Engineer: The target is an acyl-CoA thioester hydrolase from Ruminobacter, possibly one domain of it: MSHLYTFESHQKVQFYDCDPMGVVWHGNYLKYLEVARGEFLDFIGYGYRRIRDDGNFFPIVDERMKYLHSLRLGDEFTVVVYLDEYVNRLVHSFEIIRDGEICVKAKTVQVCLPVSGSELSFFMPQGFVNAVEALPGVSEKAGA

The starting design is a 78-residue minibinder: SEDEDEEEEELEYEMKAAKIIQKAMKEVIEAEENGEDPEEILEKYAEQLDSEFGHYFNAGYVIFAMARFLSENDEDFN

In silico complex, binder last:
Amino acid sequence: MSHLYTFESHQKVQFYDCDPMGVVWHGNYLKYLEVARGEFLDFIGYGYRRIRDDGNFFPIVDERMKYLHSLRLGDEFTVVVYLDEYVNRLVHSFEIIRDGEICVKAKTVQVCLPVSGSELSFFMPQGFVNAVEALPGVSEKAGA
Amino acid sequence: SEDEDEEEEELEYEMKAAKIIQKAMKEVIEAEENGEDPEEILEKYAEQLDSEFGHYFNAGYVIFAMARFLSENDEDFN
């Protein structure tokens, strides 16, 4: 349970996230994770715009979701983003927390694909690795 | 039910999925360069990925997120 870094994204359930009863559609939870991850990557200076500008795409190739409690219209919640791996692939764990209660647990794995060319890389771009390692304590915990 | 050899299996299916997504990405880019609509390409690869990897990730979401990512409006990204 040792995470390399922890980031928080503060969000709110919108009406277009919900079914007619005001309960968030299960498919919209991935959106909350994407928003939080995007905020984290922007925070380190290597957001999705830079990923694309450097010629890459980071597709999700594995995801696990555990739904413990439903979110409802108007709920304010925090997505806690845990960085777990960043050298060969990008791995995050997540918790969605409302009023101190864990509502969702998740894990996602992304890899680096060049947008052009046929060469498949099993390493994240060096610029991305450098940006992550500029965060306090990350390189010491990773040992790489 | 999940396997106990998850780490080695994760690398194998992650690599296979990545190769299919890369092929989809190349075909979408070529369609755009030719002025063609990539909808049939996206549906084909979403179906293939769902059939092979639907237990690991939401294939439709990944394929259509890729297509959106390749568009000009990536600042409107979600």

How does it sit?

Analyst: Binder helix 1 lies across the target's Pro59, Val61, Asp62, Arg89 and the loop from Leu113 to Phe122. Helix 3 covers the target's Glu34, Arg52 and Phe57, and a binder loop pairs its backbone with the target's Glu63. All structures and binding effects here are model predictions, so experiments could show otherwise.

Engineer: Explain what the mutation M25L does to predicted binding.

Analyst: It leaves it about unchanged, so the start remains the running best. In helix 1, methionine touches the target's Leu113 and Val115, while leucine touches its Phe57 and Val115, apparently an even hydrophobic trade.

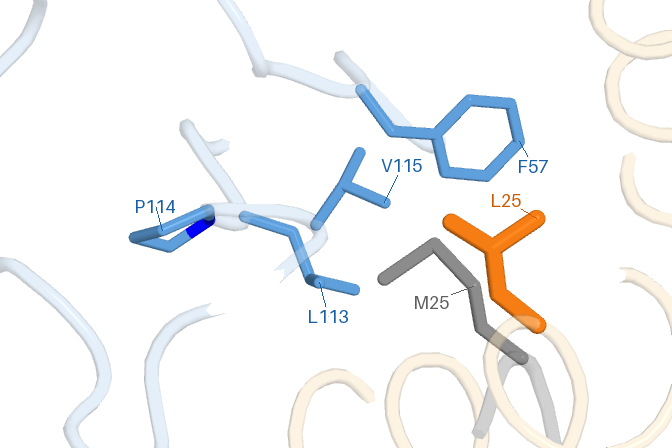
M25L beside target Phe57, Leu113 and Val115, with the old side chain gray, the new one orange and target residues blue. In every panel, a dashed line is a polar contact in that particular model; the text goes by what most predictions agree on, which may be fewer bonds.

Engineer: True or false: E14Q, Q22K and N73Y together change predicted binding very little.

Analyst: False; it improves, and this becomes the running best. Gln14 gives up a salt bridge to the target's Arg89 but hydrogen-bonds to both Arg89 and Asp62, whose charge no longer repels it. Lys22 keeps glutamine's contact with target Leu113 and adds hydrogen bonds to the backbone of Pro114, Val115 and Gly117. In helix 3, Tyr73 reaches the target's Arg52, Gly55 and Val115, where asparagine has no lasting contact. Any of the three could contribute.

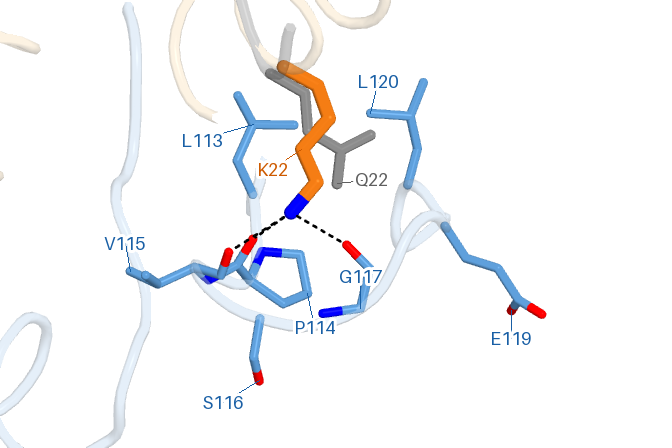
Q22K beside target Leu113, Pro114, Val115 and Gly117.

Engineer: How do K26A, F57Y and A65N affect the computed favorability of binding?

Analyst: It goes down. Ala26 loses a faint contact with the target loop. The binder's Tyr57 and Asn65 both hydrogen-bond to the backbone of target Ile60, but the backbone bond from binder Tyr56 to target Glu63 disappears. The new bonds may not repay that loss.

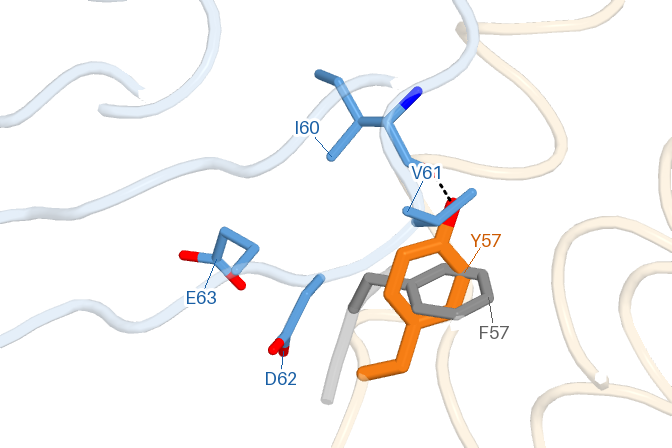
F57Y beside target Ile60, Val61, Asp62 and Glu63.

Engineer: Are A65S and M66L tolerated without loss of predicted affinity?

Analyst: Yes, it even improves, and both join the running best. In helix 3, Ser65 rests against the target's Phe57, which alanine only grazes, and Leu66 keeps methionine's contact with that ring. A snugger fit is plausible, though neither mutation is isolated.

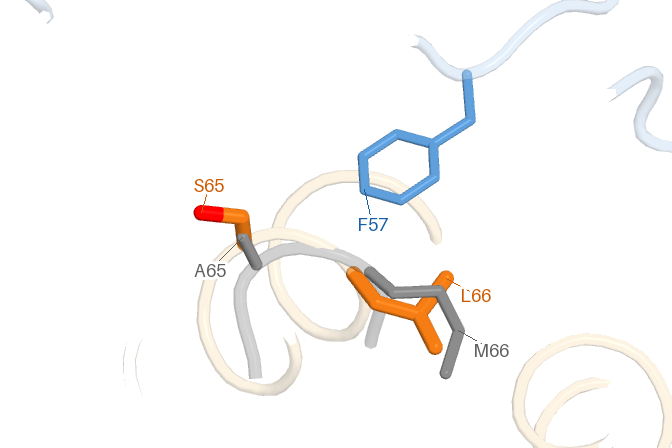
A65S and M66L beside target Phe57.

Engineer: Would E10D, K19H and F57Y hurt the binder's modelled grip?

Analyst: Yes, they would weaken it greatly. Asp10 gains a salt bridge to the target's Arg64 but sits near its like-charged Asp62. His19 largely loses lysine's contact with target Leu120. Tyr57 again bonds to target Ile60 while the backbone bond to Glu63 goes, making it a suspect.

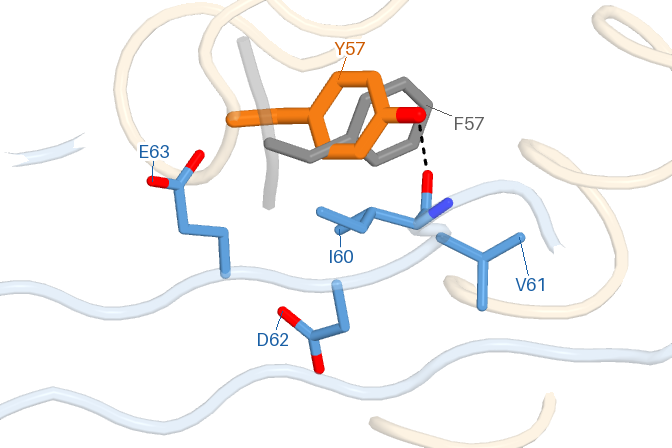
F57Y beside target Ile60, Val61, Asp62 and Glu63.

Engineer: Explain what Y13R does to predicted binding.

Analyst: It enhances it, giving a new running best. In helix 1, tyrosine leans on and hydrogen-bonds to the target's Asp62, whereas arginine forms a salt bridge with it. That charge pairing probably explains the gain, though binder Leu11 also settles against target Arg89.

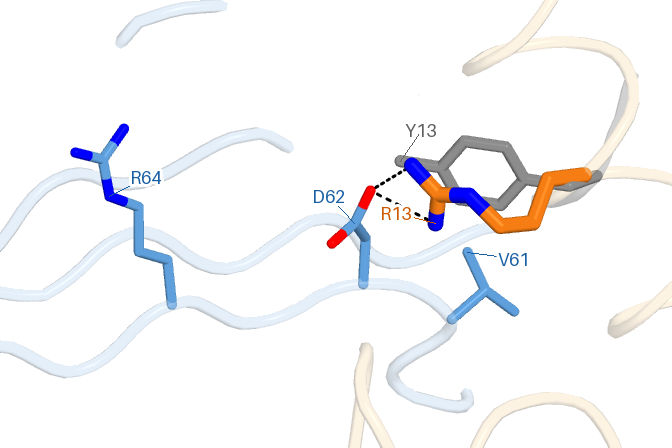
Y13R beside target Val61, Asp62 and Arg64.

Engineer: True or false: compared with the running best, D5E and E10D change predicted binding very little.

Analyst: True, and neither is kept. Position 5 stays clear of the target. Unlike the glutamate it replaces, Asp10 pairs with target Arg64, but repulsion from Asp62 may cancel the benefit. This suggests that the earlier design containing E10D suffers more from K19H or F57Y.

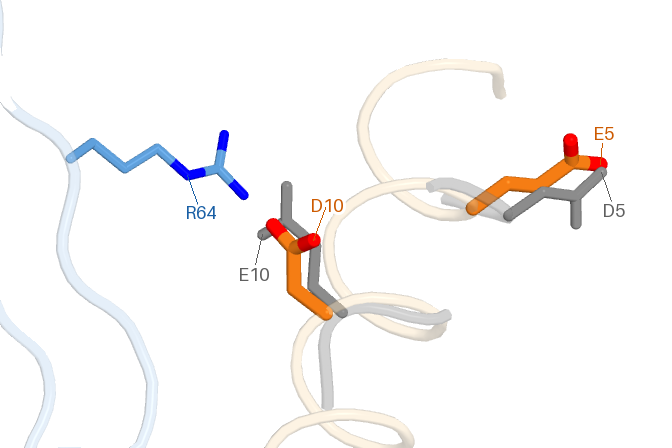
D5E and E10D, with target Arg64.

Engineer: How does A17V affect the computed favorability of binding?

Analyst: It drops sharply. Both side chains meet the target's Val61 from helix 1, but with valine, binder Phe57 loses Val61 and binder Leu11 loses target Arg89. The branched side chain probably needs more room than this spot offers.

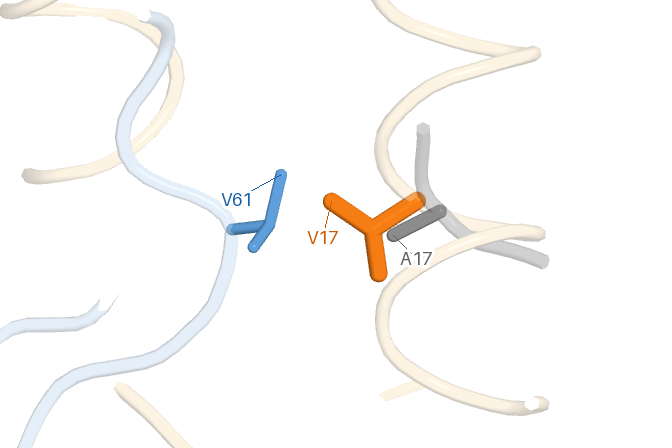
A17V beside target Val61.

Engineer: Are I21F, F69D and E72Q tolerated without loss of predicted affinity?

Analyst: No, much is lost. Phe21 exchanges the target's Leu113 for Val61. Asp69 bonds to target Arg52 through a backbone contact but loses the ring's packing against Arg52, Asn56 and Val115. Gln72 gives up the salt bridge to Arg52. Helix 3 thus sheds both nonpolar surface and a charge pair, a likely cost.

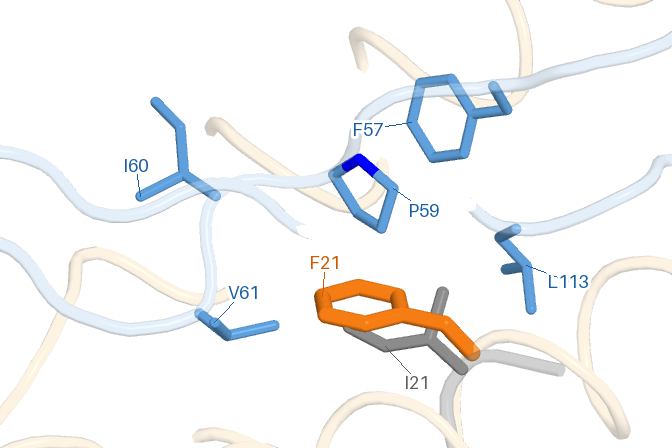
I21F beside target Pro59, Val61 and Leu113.

Engineer: Would R13Y, A18S and E72M hurt the modelled grip?

Analyst: Yes, severely. Tyr13 undoes the helpful salt bridge to the target's Asp62, and Met72 still touches target Arg52 but cannot pair with its charge. Ser18 swaps alanine's contact with target Leu120 for glancing ones, putting a hydroxyl among hydrophobic side chains. All three may contribute.

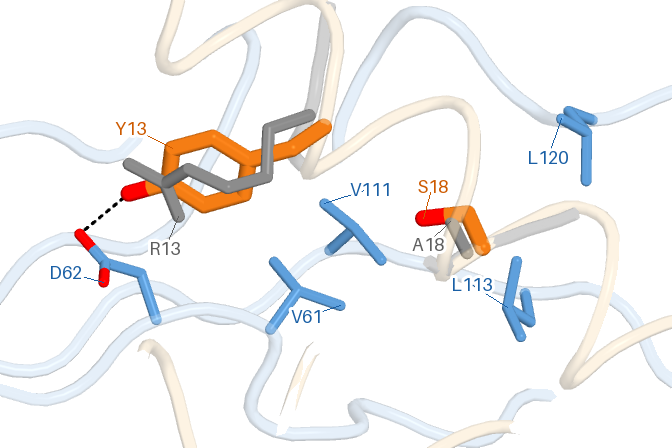
R13Y and A18S beside target Val61, Asp62, Val111, Leu113 and Leu120.

Engineer: Explain what K22R, V62P and L66F do to predicted binding.

Analyst: They impair it badly, and no reliable bound arrangement emerges, so causes are guesses. Arginine may not reproduce lysine's bonds to the target loop. Proline, replacing a valine that only brushes the target, could distort helix 3, and Phe66 might crowd the target's Phe57.

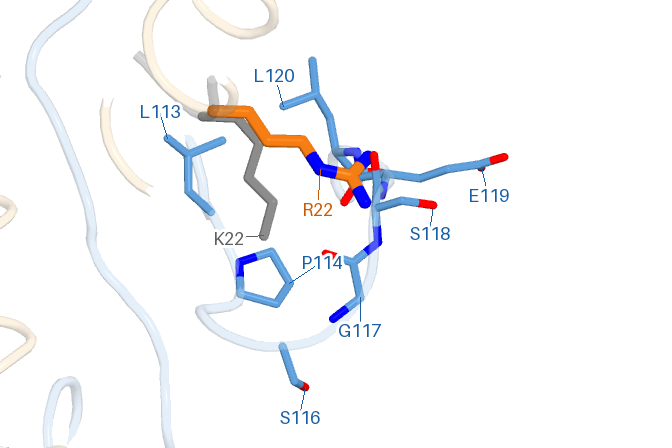
K22R, laid onto the earlier design's pose, beside target Leu113, Pro114, Gly117 and Leu120.

Engineer: True or false: M25R and K26R change predicted binding very little.

Analyst: False; it deteriorates greatly, and the binder cannot be placed with confidence. Met25 lies against the target's Phe57 and Val115, while Lys26 just skims its Ser118. Putting a charge into the hydrophobic contact seems the likelier problem.

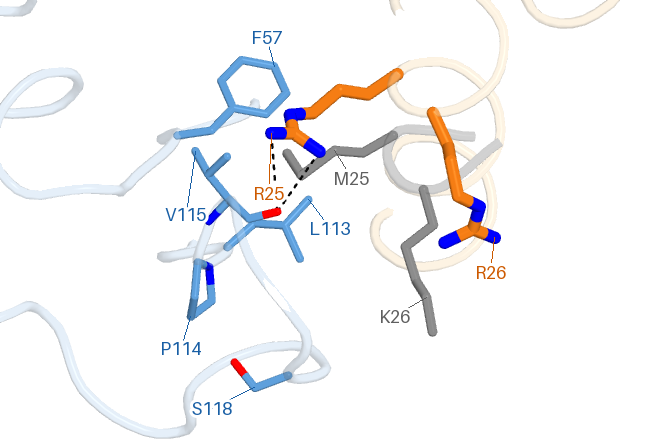
M25R and K26R beside target Phe57, Val115 and Ser118.

Engineer: How does M25L affect the computed favorability of binding in the current running best?

Analyst: It goes down. Leucine keeps the target's Val115 but now misses its Phe57, and the binder's Ser65 and Tyr73 lose contacts with that same patch. The mutation is neutral in the starting design, so methionine's flexibility may matter more with these altered neighbors.

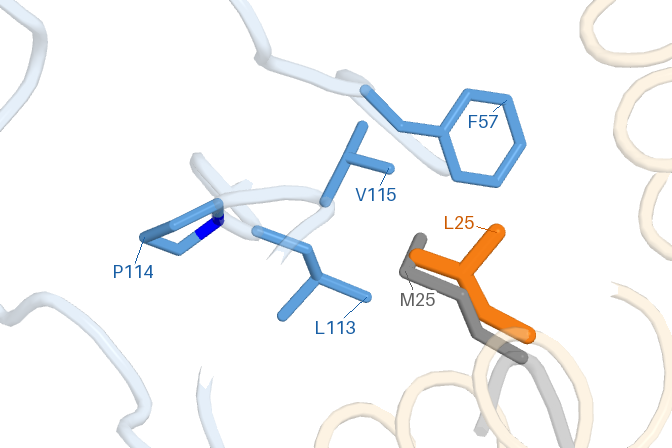
M25L beside target Phe57, Leu113 and Val115.

Engineer: Are I21V and D76E tolerated without loss of predicted affinity?

Analyst: No, affinity is lost. Val21 keeps the target's Pro59 and Leu113 and adds its Phe57. In helix 3, Glu76 keeps the salt bridge to target Arg52 and adds one to Arg49, while staying near Asp53. These contacts do not explain the decline.

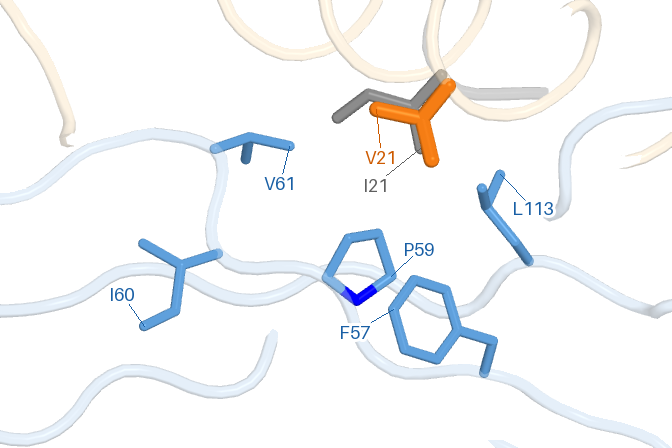
I21V beside target Phe57, Pro59 and Leu113.

Engineer: Would Y56R hurt the modelled grip?

Analyst: No, it should hold steady, and the running best stays. This loop position keeps its backbone bond to the target's Glu63 and adds a salt bridge to Asp62. Binder Arg13 already pairs with that aspartate, so a second partner may add little.

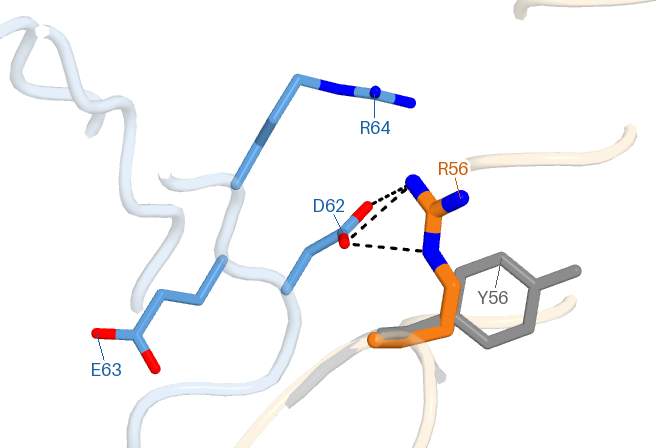
Y56R beside target Asp62, Glu63 and Arg64.

Engineer: Explain what K19R, Y56H and L66I do to predicted binding.

Analyst: They impair it greatly. Each position keeps its target partner: Arg19 has Leu120, His56 the Glu63 backbone, and Ile66 Phe57. However, binder Leu11, Ser65 and Tyr73 all lose contacts. Isoleucine's branching might shift helix 3, but the cause is unclear.

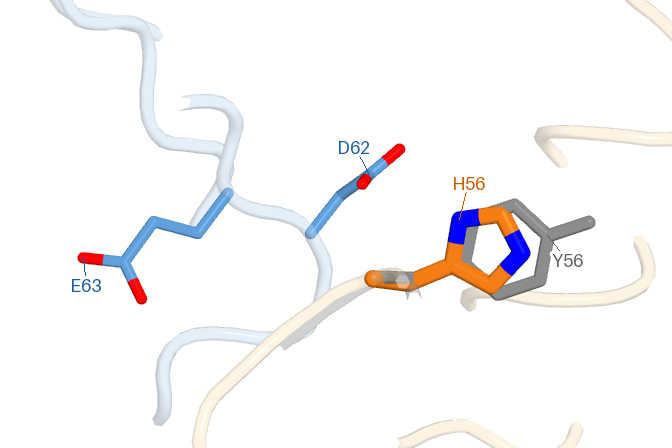
Y56H beside target Asp62 and Glu63.

Engineer: Which design is best overall?

Analyst: The one carrying Y13R, E14Q, Q22K, A65S, M66L and N73Y. It is predicted to bind far better than the start, with a confidently modelled interface. Its sequence is: SEDEDEEEEELERQMKAAKIIKKAMKEVIEAEENGEDPEEILEKYAEQLDSEFGHYFNAGYVIFSLARFLSEYDEDFN

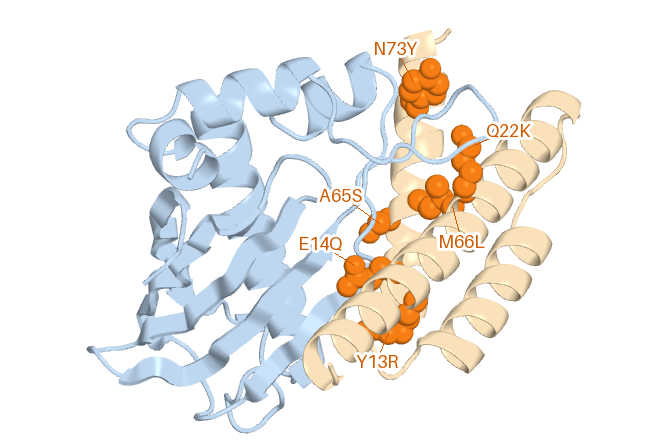
The final complex, with the target pale blue, the binder pale orange and side chains that differ from the start as orange spheres.

Engineer: What does this target want from a binder?

Analyst: In binder helix 1, the predictions favor a positive charge at 13 for the target's Asp62, a small alanine at 17 against its Val61, and flexible methionine at 25 against its Phe57 and Val115. Single mutations support those choices.

Evidence from combined mutations is less direct. It favors a neutral amide at binder position 14 between the target's Asp62 and Arg89, Ala18 and Ile21 on the hydrophobic surface, and Lys22 bonding to the target loop's backbone. In the binder loop, it favors Phe57 and an intact backbone bond from position 56 to target Glu63. In helix 3, it favors Ser65 and Leu66 on the target's Phe57, aromatic rings at 69 and 73 across its Arg52 and Val115, and an acid at 72 for Arg52.

The predictions argue against extra bulk at binder position 17 and, more tentatively, against tyrosine at 57, charge at 25 or 69, and proline within helix 3. Additional salt bridges from positions 10, 56 and 76 come with no predicted gain, so preserving the close fit appears to matter more than adding charge pairs.